# Nanobody substitutions against a TfoX/Sxy family protein

This site asks a binder to cover an exposed patch of aromatic and aliphatic side chains while accommodating the lysines and arginine around it. Nonpolar surface needs burying, yet nearby charges and loop backbone need water or polar partners. The target is a TfoX/Sxy family protein from Alphaproteobacteria, and the binder is a nanobody. All structures and binding effects described here are computed, not measured.

Target sequence: MSLQLARAQAEEIAERIAGLGPVAVTRFFSGAGLVLEGVQFAFVIAGSLYLKVDDETRPQFEAAGAAPFSYSGPKKQVVVTSYYETPASVLEEDDTLTAWAADAFGAARRTQAKKPKRARKPKAAKSS

Starting nanobody: EVQLVESGGGLVQAGGSLRLSCVASGIDISEIWMAWYRQPPGNERDWVATIDSSSTNYADSVKGRFTVSRDNAKNTLYLQMNSLEPEDTATYYCWDFLLDIWGQGTLVTVSS

Here is the predicted structure of the unmutated complex.
Amino acid sequence: MSLQLARAQAEEIAERIAGLGPVAVTRFFSGAGLVLEGVQFAFVIAGSLYLKVDDETRPQFEAAGAAPFSYSGPKKQVVVTSYYETPASVLEEDDTLTAWAADAFGAARRTQAKKPKRARKPKAAKSS
Amino acid sequence: EVQLVESGGGLVQAGGSLRLSCVASGIDISEIWMAWYRQPPGNERDWVATIDSSSTNYADSVKGRFTVSRDNAKNTLYLQMNSLEPEDTATYYCWDFLLDIWGQGTLVTVSS
């Protein structure tokens, strides 16, 4: 999938969830990241939107039948349990998508707060 | 404990080259997606390069001058930096997507 397509998809998502706040779109590997207040809470890769998940929010994704992001490594399949594919029913409605994106932002913030300060530095620094 | 430790930074004249290293412990880098970022003095942290399962990607400002690679036997990620410019002056960080772990950074200063 082209980086142009992934960025366009992420920008469309950012517009749909604008009620959450000023979501920025960044390059993220072969796709695009969605960032709010310097914290990445989602990304688009290969045409799918993945939302940040923690132990508090994971059950709702699993109940909806959503799978975590995964990719083929040289020795085994690598599963990234901190991001889940967005259920199709959630993608259908902007208000629902915005609510799940808010939960993803909350999960991203909680995850950052649990790390040692050395590991907490945000990917995008605040302006100084 | 998973740790990333960058090294290889220093003072270099414009037009010069440096190779940065990021040695990982506690995790096998052959299986993970990683990136290099940099933070110029007084500025925000910027993305530099990524390496995933099948490809590498570069910020426009470094494309053609910088190359990311791995040595799986040494569990080390490299950033080869050629044709350095004063604007490349920054602290360089490696980052691991799977665990969201950053290294401590290594300073590169490019003099005119």
């Amino acid at each position: 999938m082209s980086l142009q397509l992934a960025r366009a998809q992420a920008e469309e998502i950012a517009e749909r969830i604008a009620g959450l706040g000023p979501v920025a779109v960044t390059r993220f590997f072969s796709g695009a990241g969605l960032v709010l207040e310097g914290v990445q809470f989602a990304f688009v890769i290969a045409g799918s939107l993945y939302l940040k998940v923690d132990d508090e929010t994971r059950p709702q994704f699993e109940a909806a039948g959503a799978a975590p992001f995964s990719y083929s490594g040289p020795k085994k399949q690598v599963v990234v349990t901190s991001y889940y594919e967005t259920p199709a029913s959630v993608l259908e409605e902007d208000d629902t998508l915005t609510a799940w994106a808010a939960d993803a932002f909350g999960a991203a913030r909680r995850t950052q707060a649990k790390k040692p300060k050395r590991a907490r530095k945000p990917k995008a620094a605040k302006s100084s | 404990e998973v740790q990333l430790v960058e090294s290889g930074g220093g003072l270099v004249q414009a037009g010069g080259s440096l190779r940065l290293s990021c040695v990982a412990s506690g995790i096998d880098i052959s299986e993970i997606w990683m990136a290099w970022y940099r933070q110029p003095p007084g500025n925000e942290r910027d993305w530099v390069a990524t390496i995933d399962s099948s490809s590498t990607n570069y910020a426009d400002s470094v494309k053609g001058r910088f190359t990311v690679s791995r040595d799986n036997a040494k569990n080390t990620l490299y950033l080869q930096m050629n044709s350095l410019e004063p604007e490349d002056t920054a602290t360089y960080y490696c980052w691991d997507f799977l665990l969201d772990i950053w290294g401590q950074g290594t300073l590169v200063t490019v003099s005119s």

Numbering is sequential along each chain, not an antibody scheme, and substitutions are always in the binder. Each candidate is built on and compared with the best design so far, initially the starting nanobody.

## I51R/S53T/F97V/L99N

In CDR3, binder F97 lies against target F28, F29, F43, F69, V80 and Y83, while L99 makes a backbone hydrogen bond to target K115. In CDR2, I51 grazes target F29 and S53 hydrogen-bonds to the target S72 backbone. Predicted affinity decreases sharply, and no reliable pose emerges. Valine may be too small for the aromatic patch, but the substitutions cannot be separated.

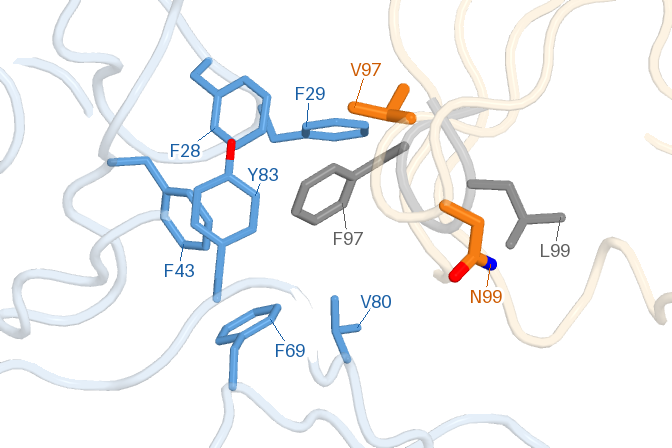
F97V and L99N with target F28, F29, F43, F69, V80 and Y83; old side chains are gray, new ones orange and target residues blue. Each close-up shows one of several predicted models, with close polar atoms joined by dashes; the text follows the consensus of the predictions, so the two can differ.

## S30Q/L99P

Binder S30, in CDR1, brushes target P74 and K75, and L99 bonds to target K115. The pair is predicted to impair binding severely. Q30 adds nothing, P99 loses the bond, and the binder shifts, breaking its salt bridges from D28 to target K75 and from D100 to target K115. Proline's rigid backbone may distort CDR3.

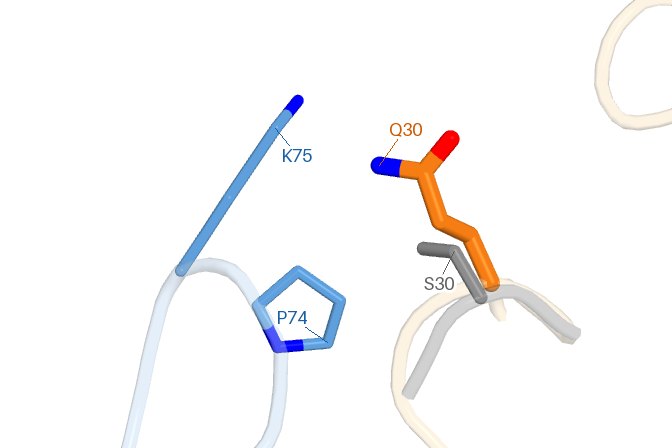
S30Q beside target P74 and K75.

## D28R/D100W

Binder D28 and D100 pair with target K75 and K115, respectively. The modelled interaction gets much weaker, with no dependable pose. Both salt bridges are given up, and arginine near a lysine probably adds repulsion.

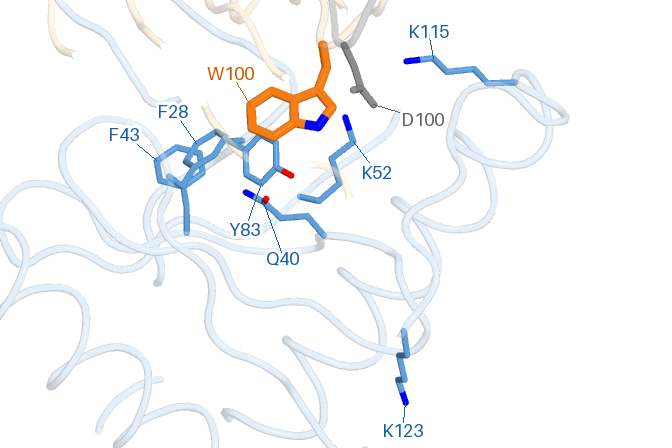
D100W with target F28, F43, K52, Y83 and K115.

## F97L/D100Q

Binder F97 fills the aromatic patch, and D100 pairs with target K115. This candidate is predicted to be about neutral and is not kept. In a shifted pose, L97 retains target F28, F29, F69 and V80 but loses F43 and Y83, while Q100 hydrogen-bonds to target K52 and S82. The new bonds may offset the lost contacts.

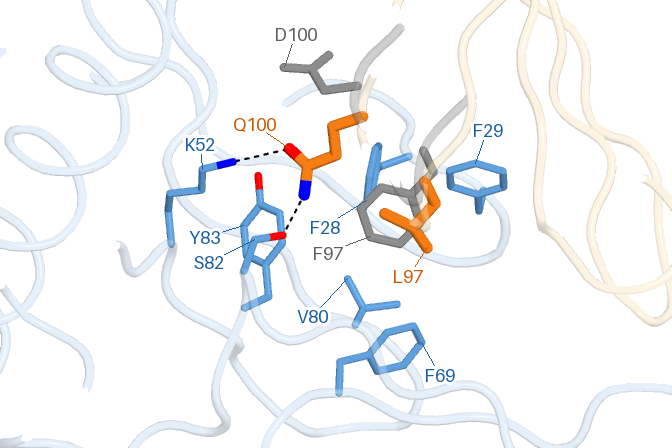
F97L and D100Q with target F28, F29, K52, F69, V80, S82 and Y83.

## S53P/I101Y

Binder S53 bonds to the target S72 backbone, whereas I101 in CDR3 has no persistent contact. Predicted binding is reduced. The pose moves, and neither new residue engages the target. Proline has no hydroxyl to maintain the bond, a plausible cause.

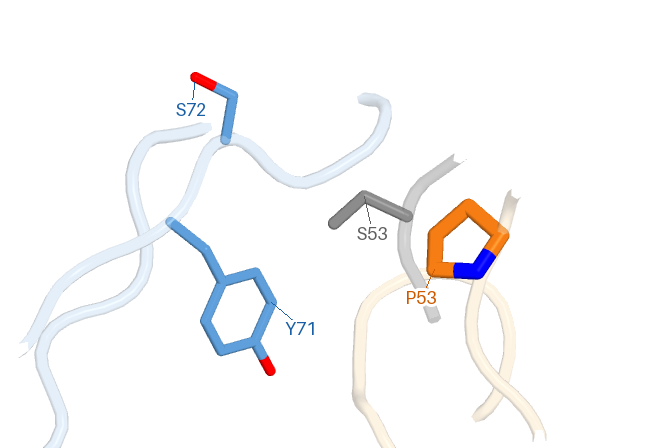
S53P near target Y71 and S72.

## E31D/N57Y

Binder E31, in CDR1, rests on target P74, K75 and K76, with a salt bridge to K76 and a backbone hydrogen bond to target Y71. Binder N57, in CDR2, only skims target L3, R27, F29 and S30. Predicted affinity increases, and both substitutions are carried forward.

D31 trades the salt bridge for hydrogen bonds to the backbone of target K75 and K76, while Y57 settles onto target L3, F29 and S30. The shorter acid seems to fit the loop, and the ring covers more nonpolar surface, though their contributions are not isolated.

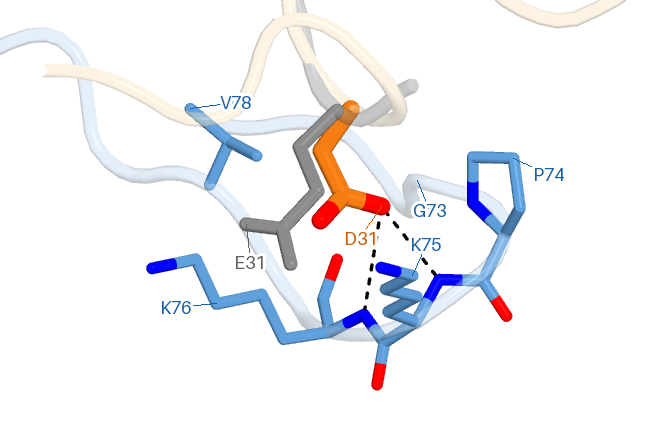
E31D with target G73, P74, K75, K76 and V78.

## S30G/L98E

Binder S30 now leans on target K75, and L98 in CDR3 covers target V78 and V80. The pair is predicted to be deleterious. G30 only brushes target P74, E98 keeps just V78, and binder D31 loses its bonds to target Y71 and K76. A carboxylate beside valines probably pays to shed water, and glycine may loosen CDR1.

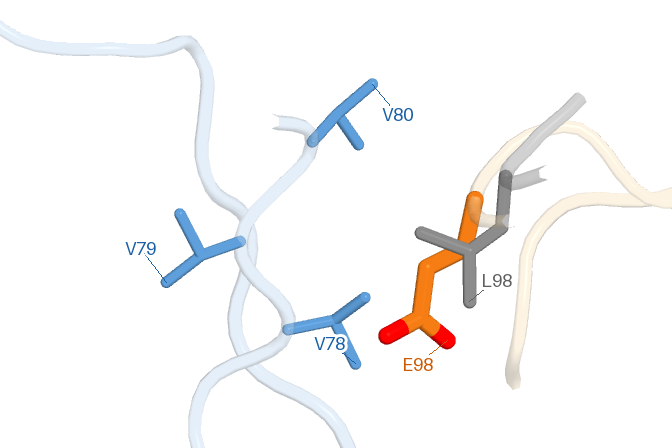
L98E beside target V78, V79 and V80.

## Y57T/L99M

Binder Y57 covers target L3, F29 and S30, while L99 no longer has a stable contact. The modelled interaction gets weaker. The pose shifts, T57 merely grazes target F29, and M99 finds no partner. Threonine is probably too short to replace the ring.

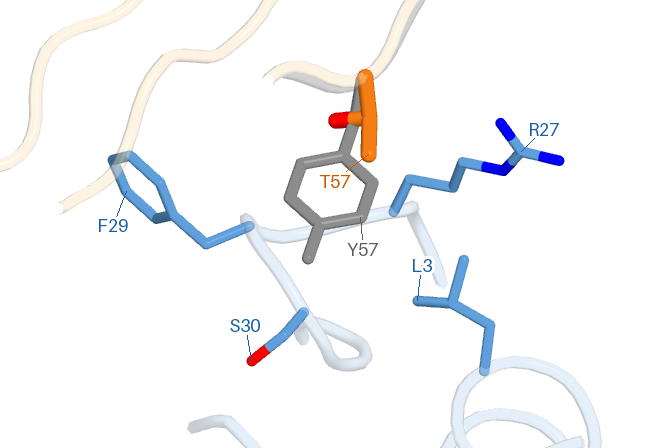
Y57T with target L3, R27, F29 and S30.

## T50V/Y57R

Binder T50, in CDR2, touches target F29, as does Y57 alongside target L3 and S30. Predicted affinity decreases. In a displaced pose V50 still meets F29, but R57 keeps only L3 and sits near target R27. Lost packing and charge repulsion are the likely costs.

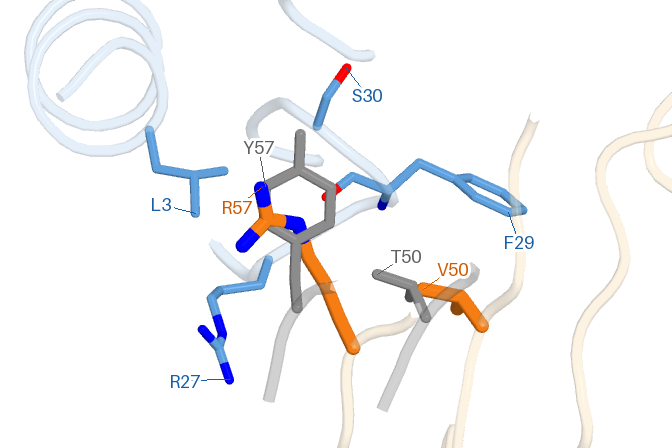
Y57R and T50V with target L3, R27, F29 and S30.

## S54G/S55G/Y57F/L99N

Of these binder residues, only Y57 has steady contacts, with target L3, F29 and S30. The set is predicted to impair binding. F57 holds only target S30, and binder D31 slips off target G73 and P74. The missing hydroxyl may matter, or adjacent glycines may make CDR2 too flexible to position the ring.

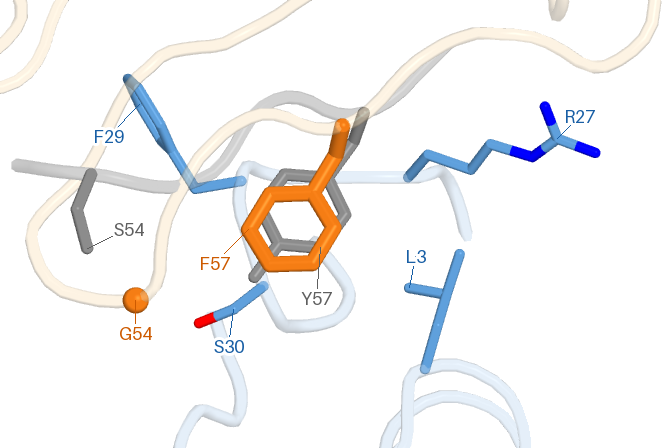
Y57F and S54G with target L3, R27, F29 and S30.

## S53P/L99Q

Binder S53 supplies the bond to target S72, and L99 has no lasting partner. Predicted binding is greatly reduced. The binder shifts, and P53 touches target P74 but loses the bond, while Q99 stays unengaged. Both candidates with P53 suggest that this position needs a hydrogen-bonding side chain or a less constrained backbone.

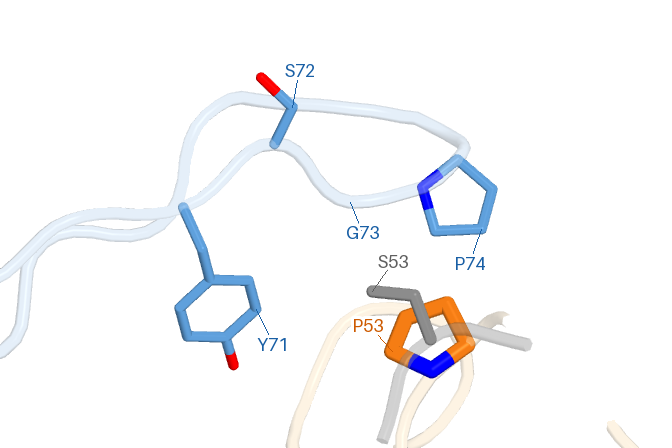
S53P with target Y71, S72, G73 and P74.

## D31L/F97Y

Binder D31 bonds to the target's K75 and K76 backbone, and F97 occupies the aromatic patch. The pair is predicted to be strongly deleterious, leaving no credible pose. Leucine cannot reproduce the acid's hydrogen bonds, and tyrosine may bury an unpaired hydroxyl.

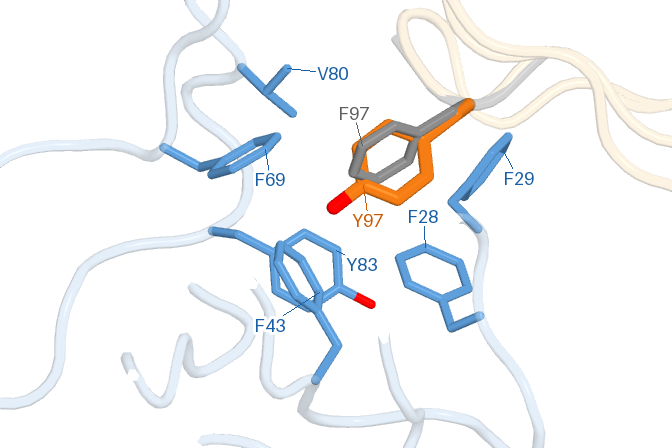
F97Y, overlaid on the earlier design's pose, with target F28, F29, F43, F69, V80 and Y83.

## Y57V/L99R

Binder Y57 spans target L3, F29 and S30, while L99 lacks a steady contact. Predicted affinity falls steeply, and the binder's placement is uncertain. Valine probably cannot reach as tyrosine does, and arginine adds positive charge against an already basic site.

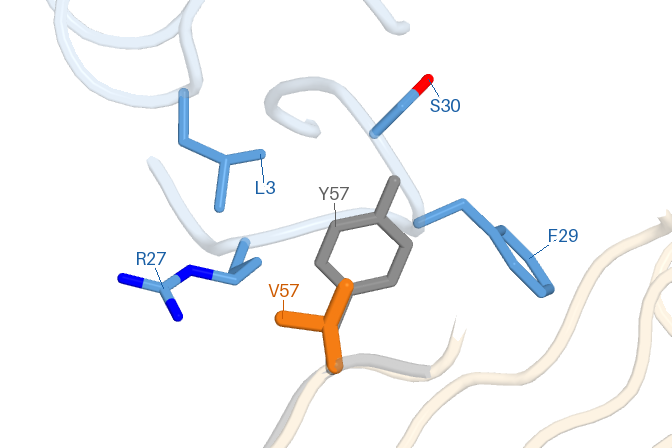
Y57V, overlaid on the earlier design's pose, with target L3, R27, F29 and S30.

## I32F/F97V

Binder I32, in CDR1, lightly touches target Y71, and F97 spans the aromatic patch. The modelled interaction gets weaker. F32 reaches target V78, but V97 retains only target F28. As the pose shifts, binder L98 moves onto target F28, F43 and F69, apparently an incomplete replacement for the lost ring.

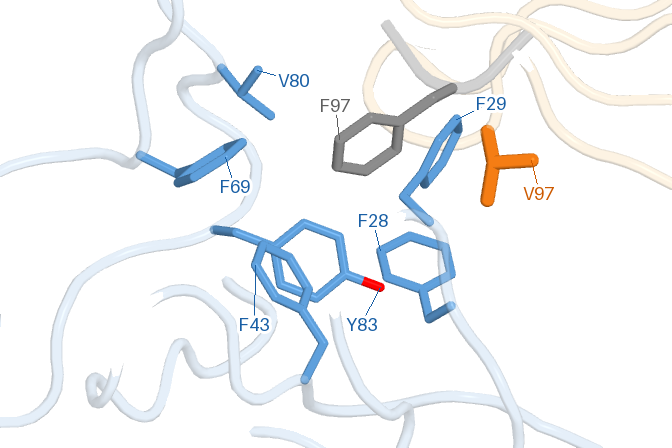
F97V with target F28, F29, F43, F69, V80 and Y83.

## D28T/D31G/I51Y/F97Y

Binder D28 and D31 engage the target loop at K75, I51 grazes target F29, and F97 sits in the aromatic patch. The set is predicted to impair binding severely and yields no trustworthy pose. Removing both acids probably releases the loop, though Y51 or Y97 could also be responsible.

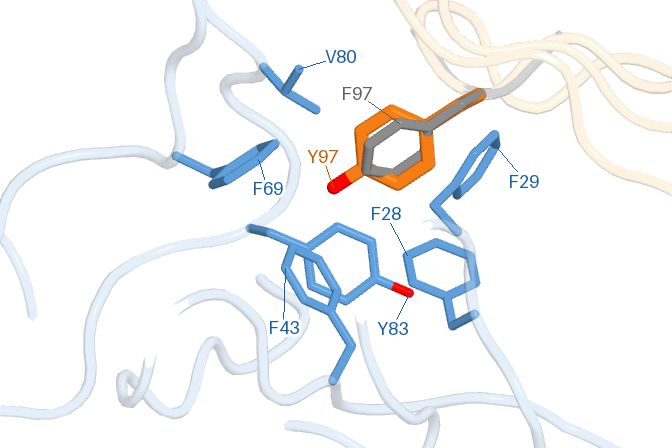
F97Y, overlaid on the earlier design's pose, among target F28, F29, F43, F69, V80 and Y83.

## D52E/L98A

Binder D52, in CDR2, just reaches target F29, and L98 covers target V78 and V80. Predicted binding is improved, and both substitutions are kept. E52 lies against target F29 and S30, hydrogen-bonding to the serine's side chain and backbone. A98 only brushes target Y71 and V78 to V80, and binder D31 loses its bond to Y71. Glutamate's extra reach probably outweighs these losses, although alanine may also relieve crowding.

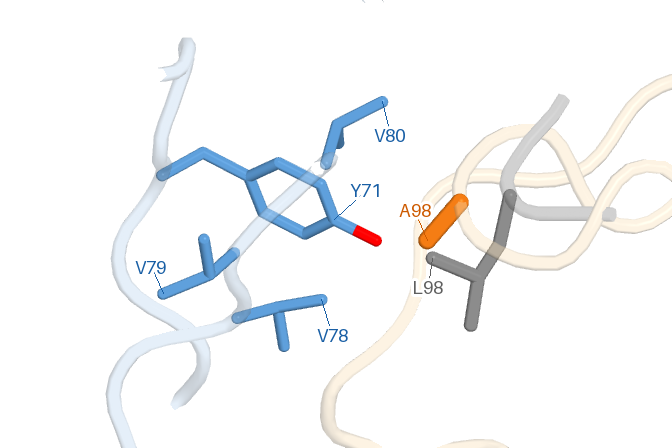
L98A with target Y71, V78, V79 and V80.

## S30E/I32F/S53T/S54V

Binder S30 skims target P74 and K75, I32 grazes target Y71, S53 bonds to target S72, and S54 has no steady contact. The set is predicted to be beneficial and is kept. E30 forms a salt bridge with target K75, and F32 rests on target K76 and V78. T53 preserves the S72 bond while adding contact with target P74, and V54 remains unengaged.

These gains plausibly secure the loop together. I32F and S53T each appeared earlier alongside F97V, which may have masked any benefit.

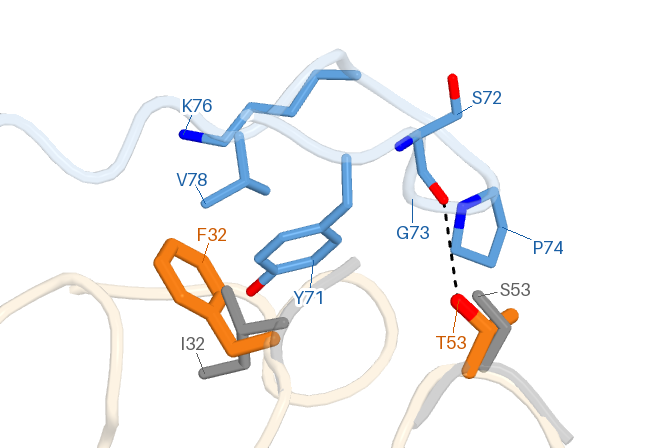
S53T and I32F with target Y71, S72, G73, P74, K76 and V78.

## What the target wants

The best design overall carries S30E/E31D/I32F/D52E/S53T/S54V/N57Y/L98A. Its modelled interface is confident, and its predicted binding is much stronger than that of the starting nanobody.

Final nanobody: EVQLVESGGGLVQAGGSLRLSCVASGIDIEDFWMAWYRQPPGNERDWVATIETVSTYYADSVKGRFTVSRDNAKNTLYLQMNSLEPEDTATYYCWDFALDIWGQGTLVTVSS

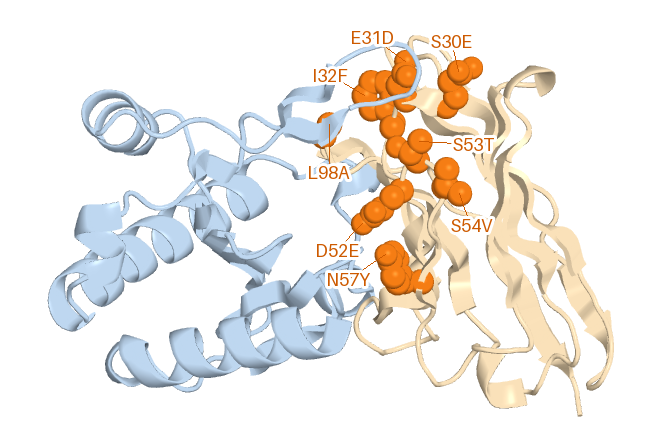
The final complex, with the target pale blue, the binder pale orange and side chains that differ from the start as orange spheres.

The predictions favor an aromatic core, with binder W33, W95 and F97 covering the patch around target F28, F29 and F69. Leucine at 97 appears tolerable alongside D100Q. Binder Y57 extends the cover to target L3, while T50 and framework W47 rest on target F29 and R27, respectively.

Around that core, they favor acids of suitable length: binder E30 for target K75, D31 for the loop backbone, E52 for target S30 and D100 for target K115. Binder position 53 suits a small hydroxyl side chain, 32 accepts a ring, and 98 can be small and nonpolar.

The modelled results argue against valine or tyrosine at binder position 97, proline at 53 or 99, glutamate at 98, replacing D31 or Y57, and adding arginine near this basic surface. Every candidate combines substitutions, so these single-position preferences remain inferences.